# Substitutions in a minibinder against a thioredoxin domain-containing protein

The target was a thioredoxin domain-containing protein from Bacteroidota.

Target sequence: MNIKLVNFEQLKPAYINNDDVLYVVNFWATWCGPCVKELPHFMEVYEEFKSNKKFKMILVSLDDSDNLETAVKSFIVRMNLKGEIYLLDDIKKMNEWIPAVNKDWSGSIPATLVIKNGQTLSFDSRELSKNELIERIEKYL

Starting binder: DFAELAKLARERVKEDPESSQFKFYEKYFDRLLDKAENGEEFTESEEEFIKKAAKELEKRIKARRAQ

Backbone model:
Amino acid sequence: MNIKLVNFEQLKPAYINNDDVLYVVNFWATWCGPCVKELPHFMEVYEEFKSNKKFKMILVSLDDSDNLETAVKSFIVRMNLKGEIYLLDDIKKMNEWIPAVNKDWSGSIPATLVIKNGQTLSFDSRELSKNELIERIEKYL
Amino acid sequence: DFAELAKLARERVKEDPESSQFKFYEKYFDRLLDKAENGEEFTESEEEFIKKAAKELEKRIKARRAQ
């Protein structure tokens, strides 16, 4: 199981790169019901696109880092989460990193950022269906 | 008054222990209220975030009352 505990400066290089790769970045937490509903769709899409070297899926937990070794890791196993997985713990700078992700974002989850070469292509602060996620990927891939 | 707005937002979070979205706000607002109690001023980015969080909380309260 490969999850990394990071602050926002450590997280940014996971999806802000000038490499022409389409990054799908999903923000979730174990306690977020709508996140739990959408994550199986994200995993189906991950399996569909994972062989494309111009596609990467990044999963970012906003759970309390005190729960990393318990609730978070057990959730990752139970949900069979794949891709690059991070736990973001940067409470002191929430007023800085939340708008840095997207200027209008409240931090409300689930949220999905689609980004290429450091440029935001779409941002959705709501649950996405499988078809909505595929539509965004196919549009920009 | 941003200190009052932050205080109201934090009290809303504490009164709704099953609110999933606002659990991580709680630690942040505790920090802001400690700053205010110590006489520290909020930065512009802190003020902007307080407004945004308050607007989101107000929206969720309105949606809950409509159920």

All structures and outcomes below were predicted by computation, and none was measured at the bench.

## The binder's loop and neighbouring helices

Round 1 made Q21K+F49Y in the starting design. Binder Gln21 had hydrogen-bonded to the target backbone at Gly107 and Ile109, and Phe49 had rested on target Met94, Asn95 and Ile98. Predicted affinity fell sharply. No reliable binding arrangement emerged, so neither substitution could be singled out.

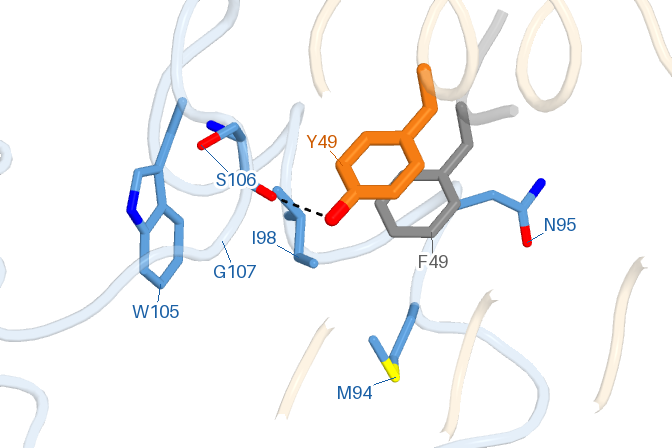
F49Y, with the old side chain gray, the new one orange, and target residues including Met94, Asn95 and Ile98 blue. In every panel, a dashed line is a polar contact in that particular model; the text follows the consensus of the predictions, so the two can differ.

Round 2 tried Q21G+F24Y, removing the same glutamine and altering a ring that touched target Trp31, Leu62, Met94, Ile98 and Gly107. Predicted affinity held about level, and the starting design was retained. Gly21 bonded backbone to backbone with target Ile109, while Tyr24 additionally reached target Trp97 and bonded to the Gly107 backbone. These gains may have offset the lost glutamine contacts.

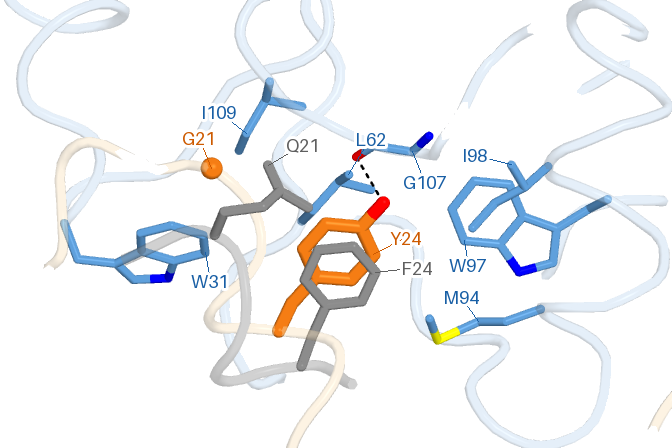
Q21G+F24Y near target Trp31, Trp97, Gly107 and Ile109.

Round 3, S20E+F24H, changed that ring again, along with a loop serine lying against target Trp31. The modelled interface improved, and this became the working design. Glu20 touched target Cys32 and Pro34, and binder Gln21 gained contacts with target Pro34 and Ile109. His24 stayed against target Trp31, Leu62 and Met94 and bonded to the Gly107 backbone. A compact polar ring plausibly suited this mix of hydrophobic side chains and exposed backbone, though its contribution was not isolated.

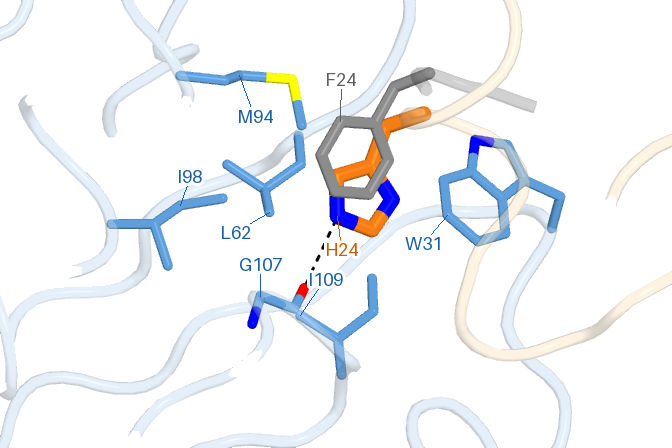
F24H among target Trp31, Leu62, Met94 and Gly107.

Round 4 introduced Q21G+Y25M. Gln21 had touched target Pro34 and Ile109; Tyr25, in helix 2, had met target Met94 and bonded to the Ser106 backbone. Predicted affinity rose, and both substitutions were carried forward. Gly21 kept the backbone pairing with target Ile109, Met25 lay against target Met94 and Gly107, and binder Phe22 and His24 reached target Ser106 and Ile109, respectively. Together, the less bulky residues may have let this segment settle better.

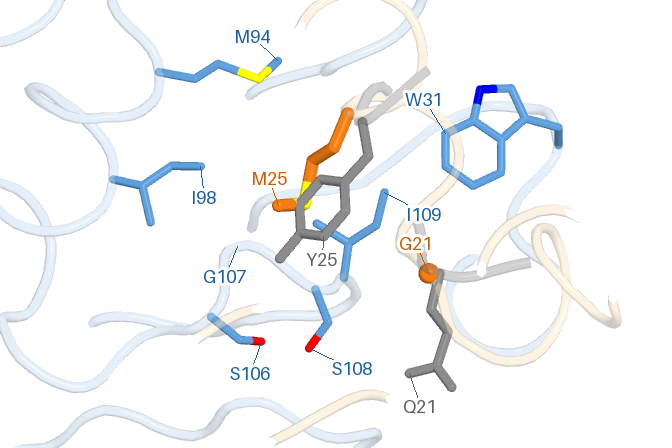
Q21G+Y25M beside target Met94, Ser106, Gly107 and Ile109.

## Along the target's Ser106 to Ile109 loop

Round 5 placed A53Y in helix 3, where alanine had only grazed target Ser106. The modelled interface deteriorated greatly. Tyr53 also made little contact with that serine. Its bulk may have been hard to accommodate, but the contacts did not explain the loss.

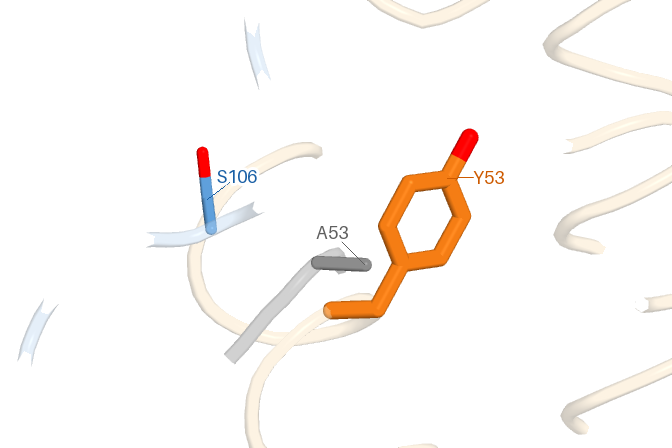
A53Y next to target Ser106.

Round 6 tested G21H at the loop glycine paired with the backbone of target Ile109. Predicted affinity fell. His21 preserved that bond and added contact with target Pro34, so missing contacts were not an evident cause. Glycine's conformational freedom may have mattered more than extra packing.

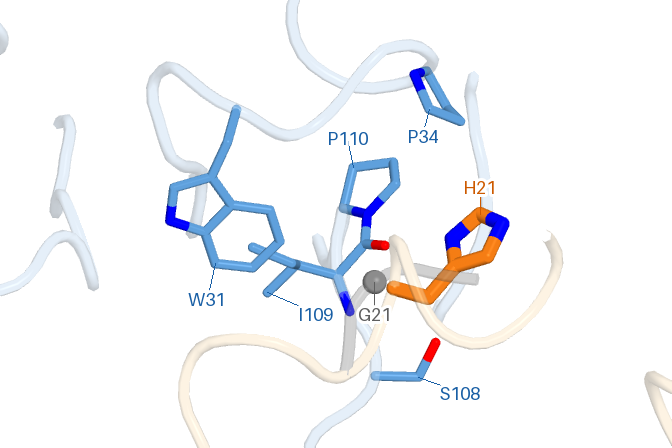
G21H near target Trp31, Pro34 and Ile109.

Round 7 combined F22R+M25I in helix 2. Phe22 had covered target Ser106 and Ser108, and Met25 had touched target Met94 and Gly107. A large fall in predicted affinity followed. Of those partners, Arg22 kept only Ser108 and Ile25 only Gly107, while binder Phe49 lost target Met94. Thinner packing was a likely cause, arising from either substitution or both.

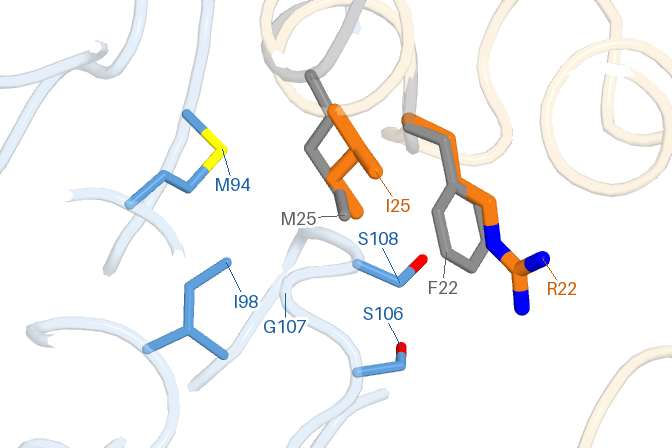
F22R+M25I with target Met94, Ser106, Gly107 and Ser108.

Round 8 made H24E+E56Y. His24 had touched target Trp31, Leu62 and Ile109 while bonding to Gly107; Glu56, in helix 3, had leaned on target Ser106. The modelled interface deteriorated severely, and the binder could not be placed with confidence. Burying a carboxylate among hydrophobic residues might have been costly, although Tyr56 could also have contributed.

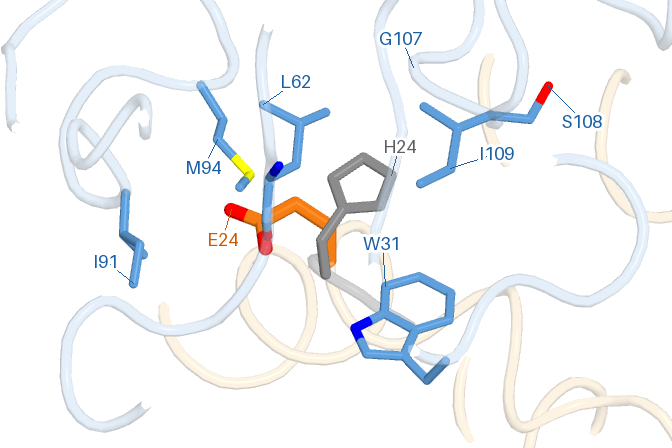
H24E, laid onto the earlier design's pose, among target Trp31, Leu62, Gly107 and Ile109.

Round 9 changed the same histidine alone, with H24N. Predicted affinity fell steeply. Asn24 touched target Trp31, Leu62 and Met94 but lacked the Gly107 bond and the Ile109 contact. Polarity alone seemed insufficient: the site probably favored a ring, which in histidine could both pack and hydrogen-bond.

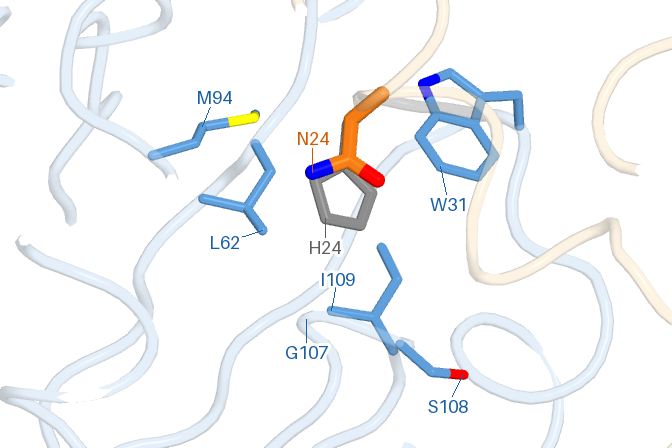
H24N among target Trp31, Leu62, Met94 and Gly107.

## Around the target's Met94 helix

Round 10 tried R31N+S45L. Arg31, in helix 2, had lain against the similarly charged target Lys92, and Ser45, in helix 3, had hydrogen-bonded to target Asn95. The modelled interface deteriorated markedly. Both new residues scarcely reached the target. Lost packing and hydrogen bonding probably outweighed any relief of charge repulsion.

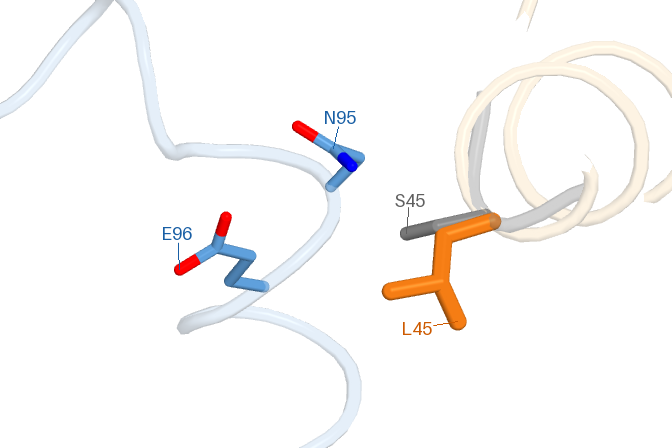
S45L beside target Asn95 and Glu96.

In round 11, K23E+F49Y replaced a lysine resting on target Trp31 and a phenylalanine resting on target Met94 and Asn95. Predicted affinity fell far below that of the working design. Glu23 still touched Trp31; Tyr49 gained target Ile98 and a bond to the Ser106 backbone but left Met94. Together with round 1, this suggested that tyrosine fitted poorly here, although neither round tested it alone.

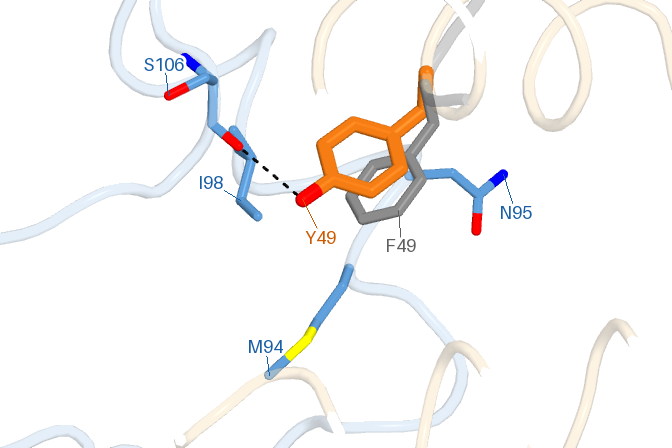
F49Y with target Met94, Asn95, Ile98 and Ser106.

Round 12 tested M25F at the methionine contacting target Met94 and Gly107. Predicted affinity was essentially unchanged, and methionine stayed. Phe25 kept both partners and added target Ile98, while binder His24 lost target Ile109 amid other shifts. The site apparently had room for a ring but drew no net benefit from it.

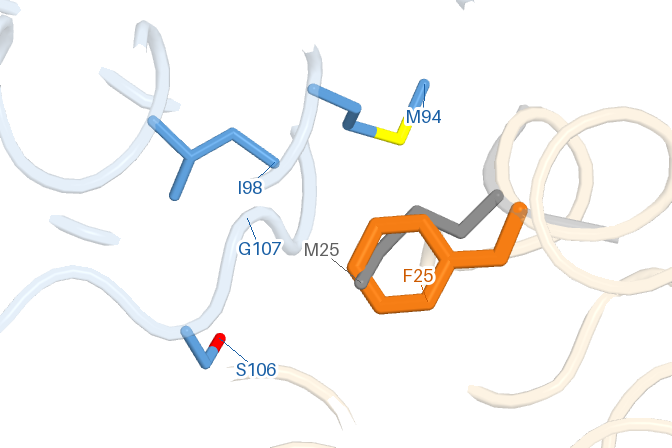
M25F against target Met94, Ile98 and Gly107.

Round 13, M25V+K52Y, altered that methionine and a helix 3 lysine bonded to the backbone of target Lys103. The modelled interface deteriorated badly, leaving no dependable pose to inspect. As in round 7, a beta-branched residue may have suited binder position 25 poorly, but removing the lysine was another possible cause.

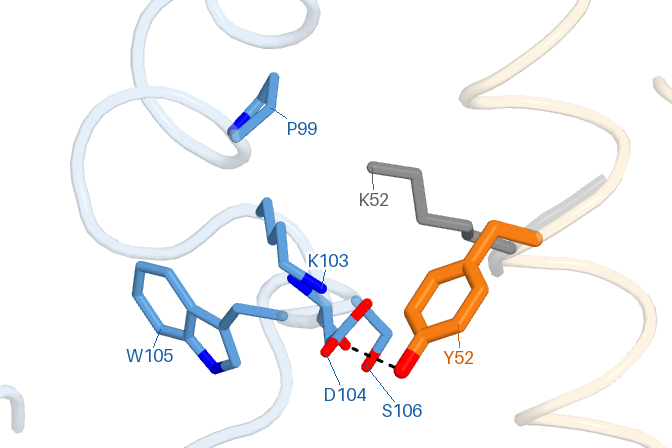
K52Y near target Lys103, Asp104 and Trp105.

## The rim and the helix 3 face

Round 14 made P17V+F22Y. Pro17, in the binder's loop, had no lasting target contact, whereas Phe22 had covered target Ser106 and Ser108. Predicted affinity fell heavily. Val17 stayed clear of the target, Tyr22 kept both serines and bonded to Ser106, and binder Arg60 lost its bond to Ser108. That loss, or a loop loosened without proline, may have outweighed the new bond.

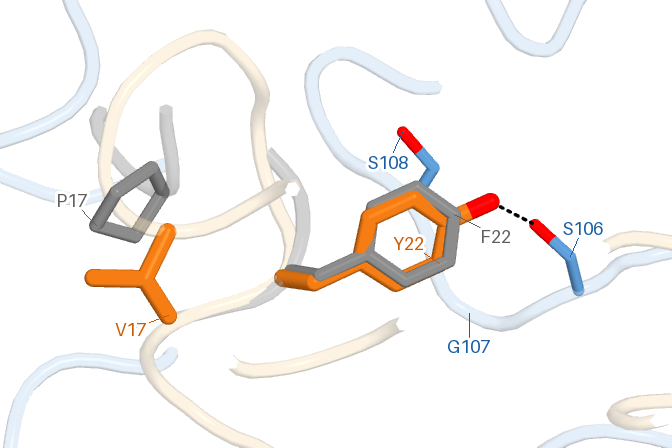
P17V+F22Y with target Ser106, Gly107 and Ser108.

Round 15 applied K23V+R31L to helix 2 residues that had touched target Trp31 and Lys92, respectively. The result was a large deterioration of the modelled interface. Leu31 kept its partner, but Val23 hardly reached Trp31, and binder His24 traded target Trp31, Gly107 and Ile109 for Ile91, Met94 and a bond to the Leu62 backbone. This rearrangement was a plausible cause.

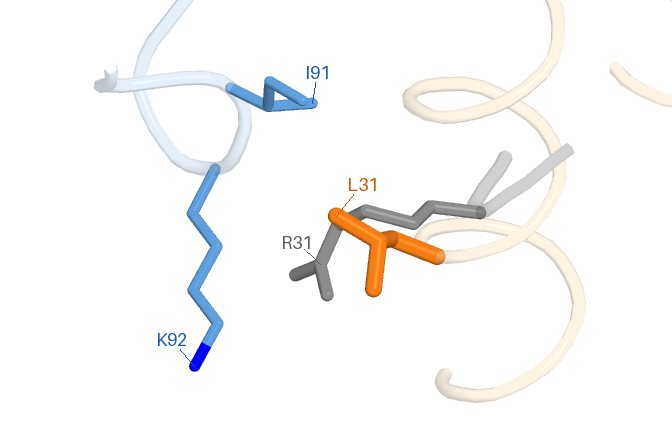
R31L beside target Ile91 and Lys92.

Round 16, P17K+R60V, replaced the noncontacting proline and a helix 3 arginine bonded to target Ser108. Predicted affinity fell. Neither new residue held a target contact. As in round 14, the proline and the arginine's bond disappeared together, so their effects could not be separated.

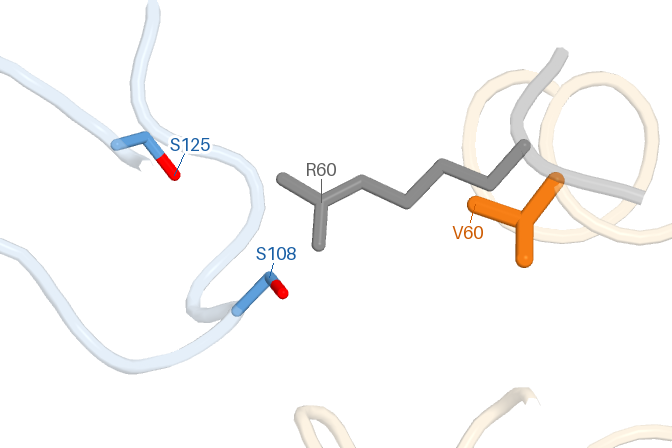
R60V near target Ser108 and Ser125.

Round 17 tested F49L, where the ring had lain on target Met94 and Asn95. Predicted affinity rose, and the substitution was kept. Leu49 held both partners and reached target Ile98, as did binder Met25, while binder Lys52 gained target Asp104. The smaller aliphatic side chain probably fitted the target helix more closely, despite some contacts lost nearby.

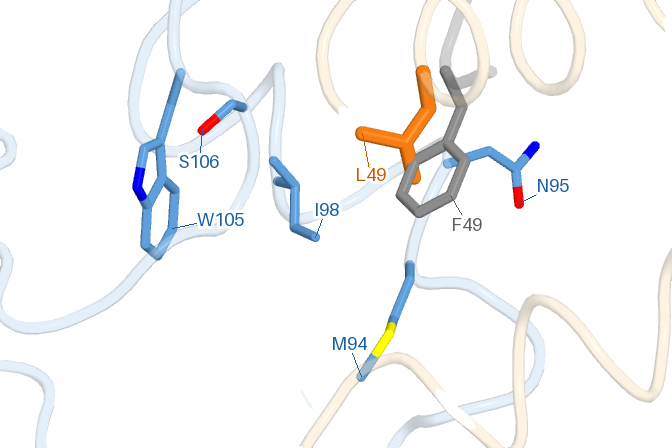
F49L against target Met94, Asn95 and Ile98.

## The whole interface

The best design carried S20E+Q21G+F24H+Y25M+F49L. Its predicted affinity was far above that of the start, and its interface was modelled with confidence.

Final binder: DFAELAKLARERVKEDPESEGFKHMEKYFDRLLDKAENGEEFTESEEELIKKAAKELEKRIKARRAQ

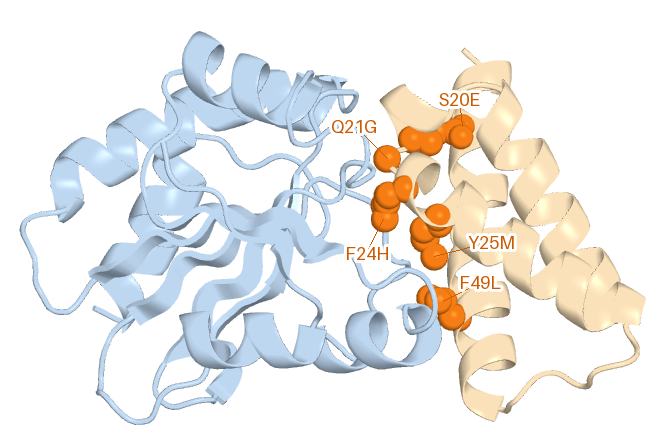
The final complex, with the target pale blue, the binder pale orange, and side chains that differ from the start as orange spheres.

The predictions favored a binder that hydrogen-bonded to the target's loop backbone while packing against its Met94 helix. On the binder, that meant glycine at 21, paired with target Ile109, and histidine at 24, touching target Trp31 and Leu62 and bonding to Gly107. Target Met94 and Ile98 were best served by leucine at binder position 49 and methionine or phenylalanine at 25. Glu20 arrived with His24 but had no steady contact in the final model.

Binder Tyr28, never varied, and Ser45 supplied hydrogen bonds to target Asn95. Paired substitutions tentatively supported keeping that serine, along with binder Pro17, Phe22 and the long charged side chains of Lys23, Arg31, Lys52, Glu56 and Arg60.

The predictions disfavored histidine at binder position 21, asparagine at 24 and tyrosine at 53. Less certainly, they disfavored glutamate at 24, beta-branched residues at 25 and tyrosine at 22 or 49, even where the added hydroxyl offered a new hydrogen bond.